# A Nanobody on a *Streptomyces* Methyltransferase-Domain Protein, One Substitution at a Time

## The starting pose

The target was a methyltransferase type 11 domain-containing protein from *Streptomyces*, and the binder was a nanobody of 120 residues. Both were numbered sequentially along the chains shown.

Target sequence: MTPRYLRNPGEPVYDVDARRYVDVTDARADADLHDVFTDIYRTNRWGSDETRSGPGSELQRMKRVMAQISELVRELGVRSVLDAPCGDFNWMRYVDLHGADYLGGDVVAELVESNRARYRSPGRDFQLLDFTAQPVPRVDLILCRDALVHFSYQHVVEALTRFRESGSRYLLTTTFFGTPANTDILTGWWRPINLRLAPFGLPEPLRVIGDDESDDFYEDKALALWDLGQIPARFPGYEPAAAESGSLGA

Starting nanobody: EVQLAESGGGLVEPGGSLRLSCAASGRLFGFYRVGWGRQAPGKQRELVATIEIGGGTKYVDSVKGRFTISRDNAKNTVYLQMNSLKPEDTAVYYCNAKSMGPPAKGVDSWGQGTQVTVSS

Folding the sequences together gives this model.
Amino acid sequence: MTPRYLRNPGEPVYDVDARRYVDVTDARADADLHDVFTDIYRTNRWGSDETRSGPGSELQRMKRVMAQISELVRELGVRSVLDAPCGDFNWMRYVDLHGADYLGGDVVAELVESNRARYRSPGRDFQLLDFTAQPVPRVDLILCRDALVHFSYQHVVEALTRFRESGSRYLLTTTFFGTPANTDILTGWWRPINLRLAPFGLPEPLRVIGDDESDDFYEDKALALWDLGQIPARFPGYEPAAAESGSLGA
Amino acid sequence: EVQLAESGGGLVEPGGSLRLSCAASGRLFGFYRVGWGRQAPGKQRELVATIEIGGGTKYVDSVKGRFTISRDNAKNTVYLQMNSLKPEDTAVYYCNAKSMGPPAKGVDSWGQGTQVTVSS
Repeated sequence: MTPRYLRNPGEPVYDVDARRYVDVTDARADADLHDVFTDIYRTNRWGSDETRSGPGSELQRMKRVMAQISELVRELGVRSVLDAPCGDFNWMRYVDLHGADYLGGDVVAELVESNRARYRSPGRDFQLLDFTAQPVPRVDLILCRDALVHFSYQHVVEALTRFRESGSRYLLTTTFFGTPANTDILTGWWRPINLRLAPFGLPEPLRVIGDDESDDFYEDKALALWDLGQIPARFPGYEPAAAESGSLGA
Repeated sequence: EVQLAESGGGLVEPGGSLRLSCAASGRLFGFYRVGWGRQAPGKQRELVATIEIGGGTKYVDSVKGRFTISRDNAKNTVYLQMNSLKPEDTAVYYCNAKSMGPPAKGVDSWGQGTQVTVSS
């Protein structure tokens, strides 16, 4: 089995058994996104008591965003949507996709299984998906909300690379345009990220949807739309690994 | 987990200045969102300033332009420079660190507090 996740030199490793980060000079084990985010989900460490997907998923705060996503799907003629990560599917079930097919992806198997049991229907399905490591399904629109802010630079690059390689047309994803400089983190942590700044350097987005959560000083939070053909194919200093050939089934 | 120890409080005249310091411990402190809260007599503790790991700062309106938060990750230290102090700023000031990752994301750590008194 070839290691997929590449850590920066000297970066500590999350030990799921000890439930803490440790310095390991001999270990080559990477933190698997599945292990990290499953542990967070099971312990409710996102800080949302109602969804375990995080405070940004609360339905009452999403009404404006939901309407703007629905309008965007219509205006762009989107016929297929990948929602990755889909979380508990708390808010997207209320978004009118105008007949577009929906696929929810997540690394947390328990969420995928629950969503399939509760919400699967014609034109709507869910699957286990690590979009940093696995081939991403080809769709018209990838929605990636509140995810990259939890990723190290390397994992952000992996995700953007898999999105671009999928052959999908559009990416709608979280960014904070007021953030003056990016900072790297350990995957599983959180910080605002400005995708237009180094090391990512994405161009001006096609559209911007306000996604602010005024209670926490993050009024610059947005969902921004890019054509995937316009995002960089390479990120100097951060080379993606080859995508894994993996099962996408739960 | 982090441990926080404040210093720099004291008695000051209106219009004066104080600089609070917070010494932090913990191997991942550099990834925490840090801040300063205060608790005036008879009131609940409230955050008044925060600073993200990347240096972005936020302030409540009552202290904007007068208070400046900063951090020095190499020294594991957080500062609050308080200028143009008013009697309304009288409170116990607490250093705050919020974990933004596992295992305890969202959990706040607070220091012991340092008294700031602004007397006319």

All three binding loops of the nanobody touched the target. In CDR1, Arg27 paired with the target's Asp23, Phe31 and Tyr32 lay against its Trp189, and Arg33 hydrogen-bonded to its Tyr218. In CDR2, Glu52 also bonded to Tyr218, while the Lys58 side chain reached the backbone of Phe217. In CDR3, Met100, Pro102 and Lys105 covered a surface that included the target's Trp46, Gly188 and Trp190.

The structures were modelled, and every verdict on binding was a prediction resting on a computed score of the interface; nothing here was measured. Each step altered the running best, the strongest design predicted up to that point.

## CDR3 and CDR2 against the tryptophans and the acidic loop

The first step was Lys105Gln, in CDR3. Where it was made, this binder's predicted affinity slipped a long way, and the starting design remained the running best. Lys105 had lain against the target's Arg45, Trp46 and Trp190; with Gln105 the model found no reliable placement. A likely reason is that the shorter glutamine offered less surface to the two tryptophans.

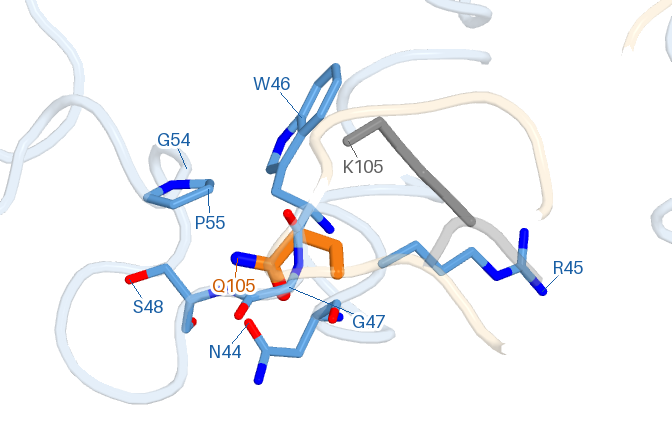
Lys105Gln near the target's Arg45 and Trp46, with the old side chain in gray, the new one in orange and target residues in blue. These views use one predicted model apiece and draw its polar contacts as dashes; the description keeps to bonds found in a majority of the models.

The next step paired Glu52Tyr with Lys58Phe, both in CDR2. I'd call the pair, on the prediction, a clear loser for binding the target, so it was set aside. Glu52 had bonded to the target's Tyr218 and touched Pro192, and Lys58 had held the backbone of Phe217. Neither new residue could be placed with confidence. Phenylalanine has no polar group in its side chain to replace the lysine's hydrogen bond, which may have contributed, but the pair cannot show which change did the harm.

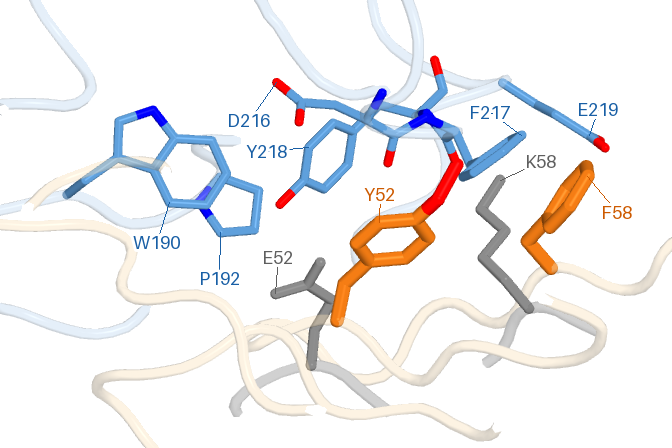
Glu52Tyr and Lys58Phe beside the target's Pro192, Phe217 and Tyr218.

Lys98Ala came next, near the start of CDR3. The variant's predicted affinity for the target decreased sharply, and the running best stood. Lys98 had made no lasting contact with the target, and the variant gave no dependable pose to compare. The contacts therefore do not explain the result.

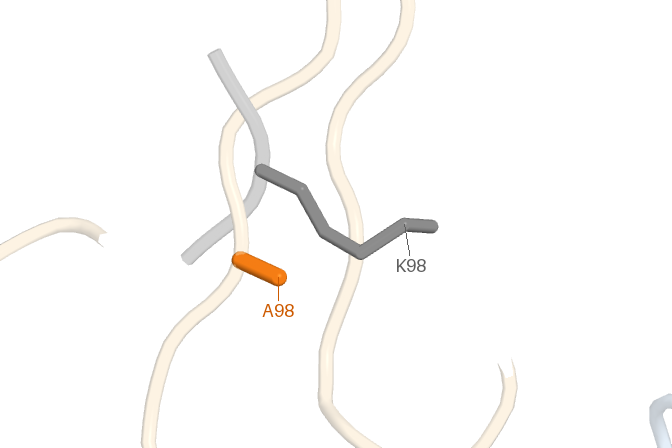
Lys98Ala in CDR3, with no target residue close enough to be drawn.

The step after that returned to CDR2 with Lys58Glu. Entry for this variant: predicted to be a severely impaired binder, and not carried forward. Lys58 had bonded to the backbone of the target's Phe217 and rested on its ring, whereas Glu58 had no trustworthy pose. The target's loop here carries Asp215, Asp216 and Asp220, so reversing the charge probably set negative against negative.

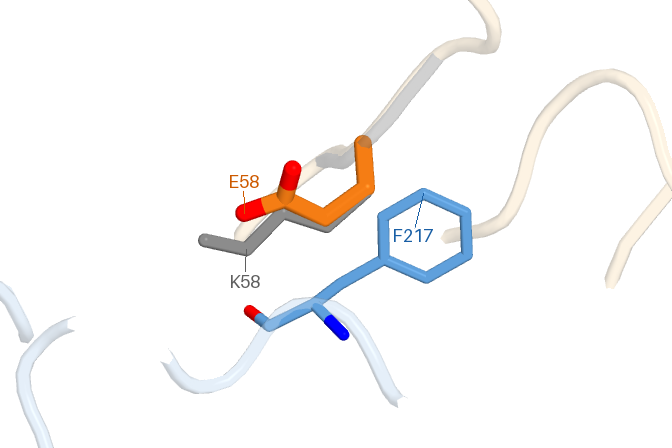
Lys58Glu beside the target's Phe217.

## CDR1 and the tip of CDR3

Arg33Ala removed a long, charged side chain from CDR1. Where it was made, this binder's predicted affinity slipped heavily, and the running best was unchanged. Arg33 had hydrogen-bonded to the target's Tyr218. Alanine's side chain cannot form such a bond and carries no charge to offer the nearby Asp216, which probably accounts for some of the loss. The variant itself could not be posed reliably.

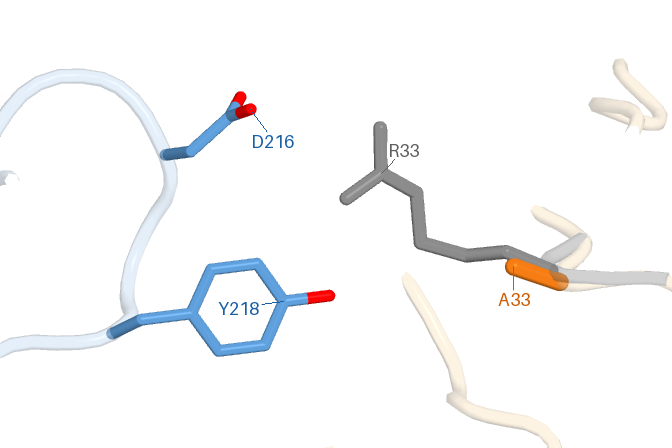
Arg33Ala beside the target's Asp216 and Tyr218.

Gly101Leu and Pro103Val were then made together in CDR3. I'd call the pair a loser for binding the target, by a large predicted margin, and it was dropped. Gly101 had only grazed the target's Gly188 and Trp189, while the backbone of Pro103 had bonded to Arg45. No firm pose emerged for either replacement. Leucine's bulk may have been hard to fit where glycine had sat, though the pair leaves the blame undivided.

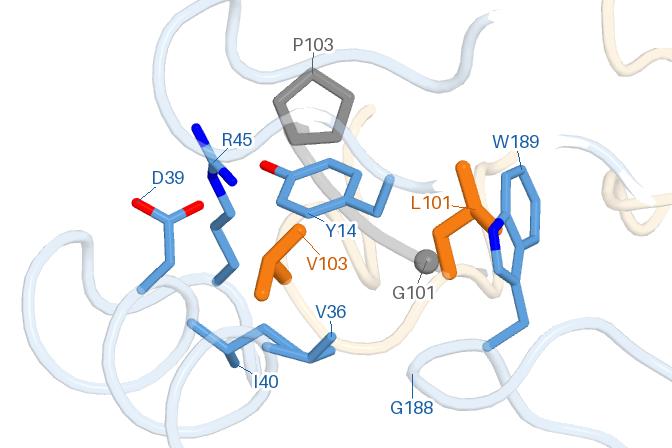
Gly101Leu and Pro103Val near the target's Arg45, Gly188 and Trp189.

Phe31Met followed in CDR1. The variant's affinity for the target was predicted to be maintained, and with no gain the running best stayed put. Phe31 had covered the target's Ile185, Leu186 and Trp189; Met31 kept only Trp189. Elsewhere, Arg33 gained a salt bridge with Asp216 and Lys58 gained one with Asp220, while Met100 let go of Trp189. The new charge pairs may have offset the lost nonpolar contact.

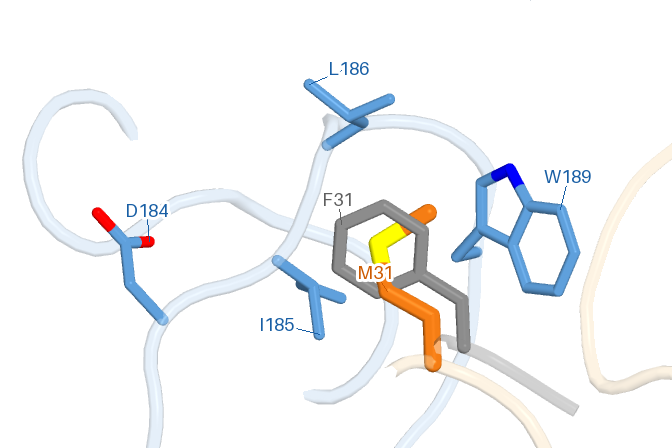
Phe31Met beside the target's Ile185, Leu186 and Trp189.

Its neighbor was next, with Tyr32Leu. Entry for this variant: predicted to be an equivalent binder, so the running best was again kept. Tyr32 had lain on the target's Trp189, and Leu32 held nothing steadily. The pose shifted: Arg33 now paired with Asp216 and Leu47 touched Phe217, but Phe31 lost Ile185 and Leu186. As before, polar gains plausibly balanced nonpolar losses.

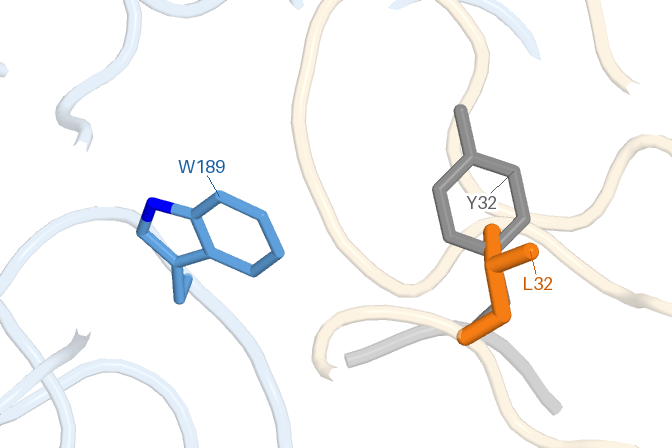
Tyr32Leu beside the target's Trp189.

Gly101Met and Pro102Ile were then combined at the tip of CDR3. Where they were made, this binder's predicted affinity slipped far, and the pair was not kept. Pro102 had nestled among the target's Tyr14, Tyr21, Ile40 and Gly188, with Gly101 just brushing Gly188 and Trp189. The variant had no settled pose. Crowding by the larger side chains is one possible reason, but the two effects cannot be separated.

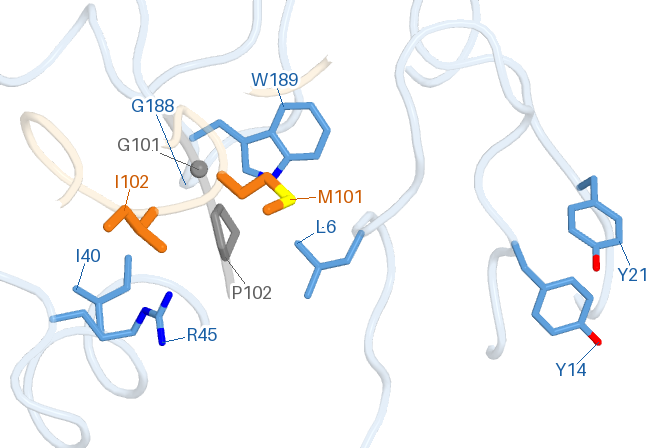
Gly101Met and Pro102Ile near the target's Tyr14, Tyr21, Ile40 and Gly188.

## The end of CDR2 and the base of CDR3

Lys58Arg revisited CDR2. I'd call it a winner for binding the target, on a plain predicted gain, and it became the running best. Arg58 kept the bond to the backbone of the target's Phe217 and added a hydrogen bond to Thr179, a salt bridge with Asp220 and contact with Tyr218. The pose shifted, giving Arg33 a salt bridge with Asp216 but costing Arg27 its pairing with Asp23. Arginine keeps the positive charge and has more hydrogen-bonding capacity than lysine, which probably suited this acidic, polar patch.

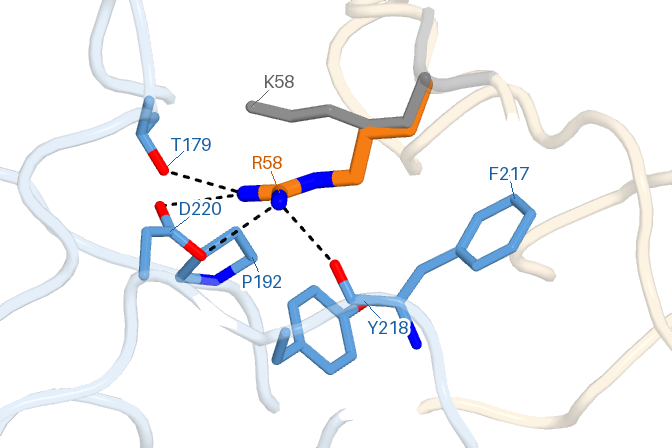
Lys58Arg among the target's Thr179, Phe217, Tyr218 and Asp220.

Ala104Glu, in CDR3, was tried on that design. The variant's predicted affinity for the target decreased, a plain loss rather than a drastic one, and the Arg58 design remained the running best. Ala104 had shared a backbone-to-backbone hydrogen bond with the target's Arg45. Glu104 instead sat close to Asp146 and Glu213, where like charges probably repelled. The pose also moved, and Met100 and Lys105 both lost Trp190.

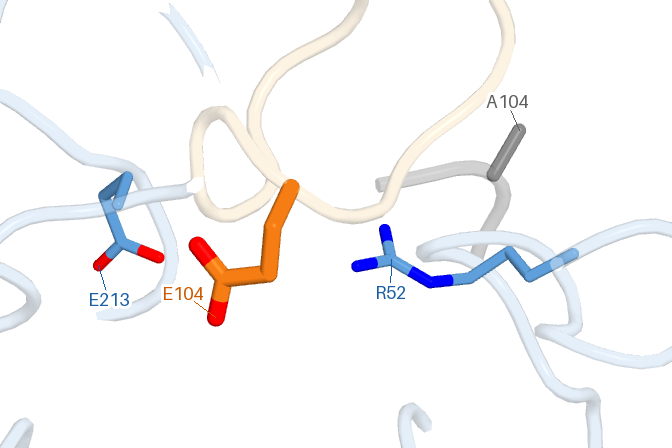
Ala104Glu near the target's Arg52 and Glu213.

The following step joined Gly56Tyr in CDR2 with Lys105Trp in CDR3. Entry for this variant: predicted to be an improved binder, by a plain margin, and the new running best. Gly56 had touched nothing steadily; the Tyr56 side chain bonded to the backbone of the target's Gly178 and lay on Pro180. Trp105 kept Trp190, exchanged Trp46 for His150, and settled in a shifted pose. Larger aromatic side chains plausibly added contact at both places, though the share owed to each is unknown.

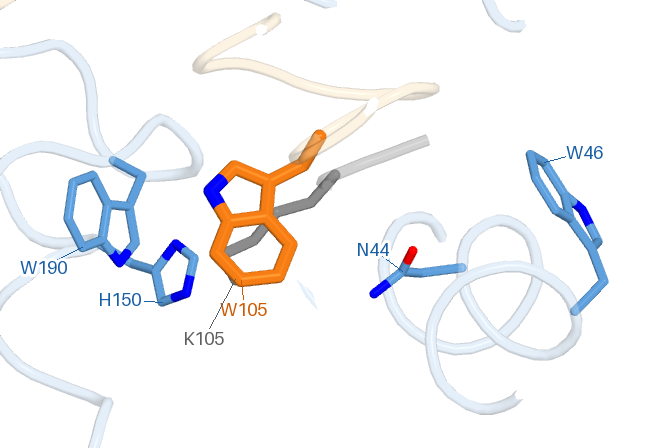
Lys105Trp beside the target's Trp46, His150 and Trp190.

## Where CDR1 meets its neighbors

Phe29Thr in CDR1 and Ile53Arg in CDR2 were made together. Where they were made, this binder's predicted affinity slipped by a large amount, and the running best held. Residue 29 had no steady contact before or after. Ile53 had rested on the target's Arg191, but Arg53 only skimmed Glu11 and Thr183, perhaps because two positive charges disfavored each other. The pose shifted, and Phe31 lost Pro12 and Trp189. The pair does not settle which change mattered.

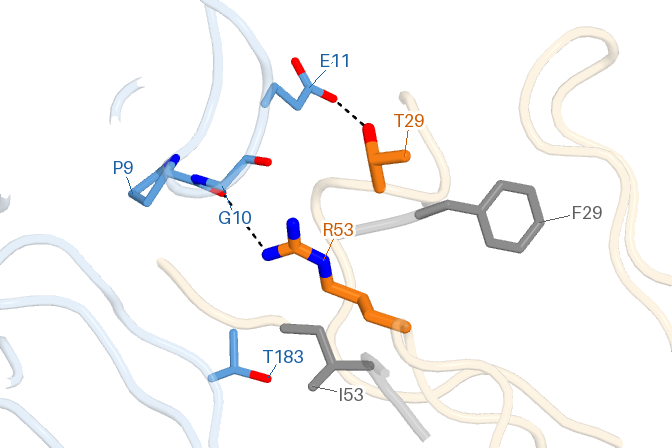
Phe29Thr and Ile53Arg near the target's Glu11 and Thr183.

Phe31Val and Gly101Ala came as another pair. I'd call it a winner for binding the target, with a plain predicted improvement, and it became the running best. Val31 gave up Pro12 and only skimmed the target's Trp189, while Ala101 now rested on that same tryptophan. Tyr56 lost its bond to the backbone of Gly178. Alanine's small nonpolar side chain may have suited Trp189, but the gain belongs to the pair.

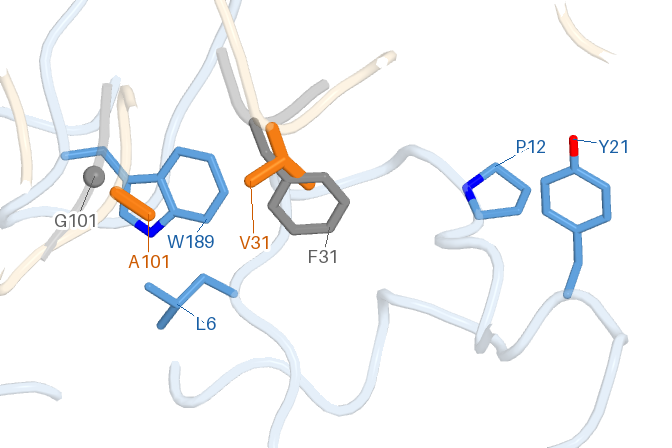
Phe31Val and Gly101Ala around the target's Pro12 and Trp189.

Glu52Trp and Pro103Tyr were then made on that design. The variant's predicted affinity for the target decreased greatly, and the Val31, Ala101 design stayed the running best. Trp52 touched Trp190 and Pro192 but lost the bond to Tyr218. Tyr103, previously without a steady contact, gained a broad set including Phe37, Tyr41 and a hydrogen bond to Asp106. Yet the pose shifted and Arg33 lost both Asp216 and Tyr218, a polar loss that may have outweighed the added contact.

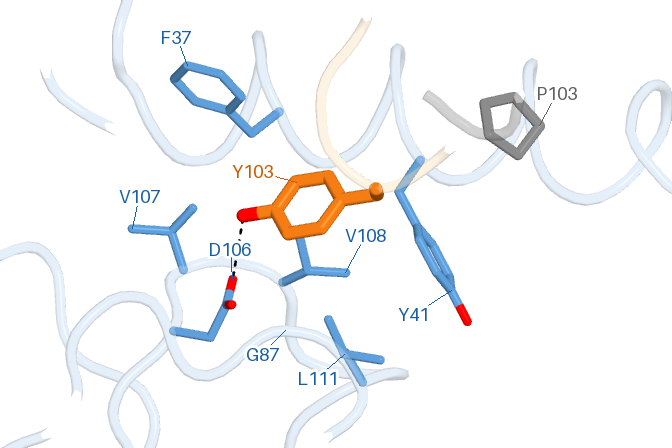
Pro103Tyr among the target's Phe37, Tyr41, Asp106 and Leu111.

## The finished interface and what this target wants

The overall best was the design carrying Phe31Val, Gly56Tyr, Lys58Arg, Gly101Ala and Lys105Trp. It was predicted to bind far better than the start, with moderate confidence in its modelled interface.

Final nanobody: EVQLAESGGGLVEPGGSLRLSCAASGRLFGVYRVGWGRQAPGKQRELVATIEIGGYTRYVDSVKGRFTISRDNAKNTVYLQMNSLKPEDTAVYYCNAKSMAPPAWGVDSWGQGTQVTVSS

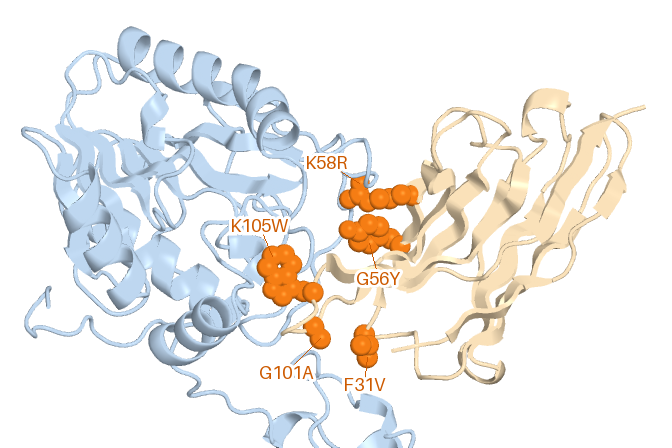
The whole final complex, with the target in pale blue, the binder in pale orange and the changed side chains as orange spheres.

The predictions favored positive charge facing the target's acidic loop. Position 58 gave the clearest lesson: arginine surpassed lysine, glutamate alone was far worse, and phenylalanine failed in a pair. Arg33 also appeared important, bonding to Asp216 and Tyr218 in the final model. Lys98 was worth keeping too; it paired with Asp216 there, though its early importance went unexplained. Glu52 looked valuable for its bond to Tyr218, but both of its replacements were tested alongside other changes.

Around the target's Trp189, Trp190 and His150, the predictions favored nonpolar or aromatic contact. Tryptophan at 105 and tyrosine at 56 were favored together, and alanine at 101 was favored alongside valine at 31. Positions 31 and 32 tolerated single changes without a predicted gain.

The predictions advised against negative charge at 58 or 104 and against losing Arg33. More tentatively, since each case involved a pair, they cautioned against bulky side chains at 101, arginine at 53 and changes to Pro102 or Pro103. They also suggested that added contacts were a poor trade for the polar hold on Asp216 and Tyr218.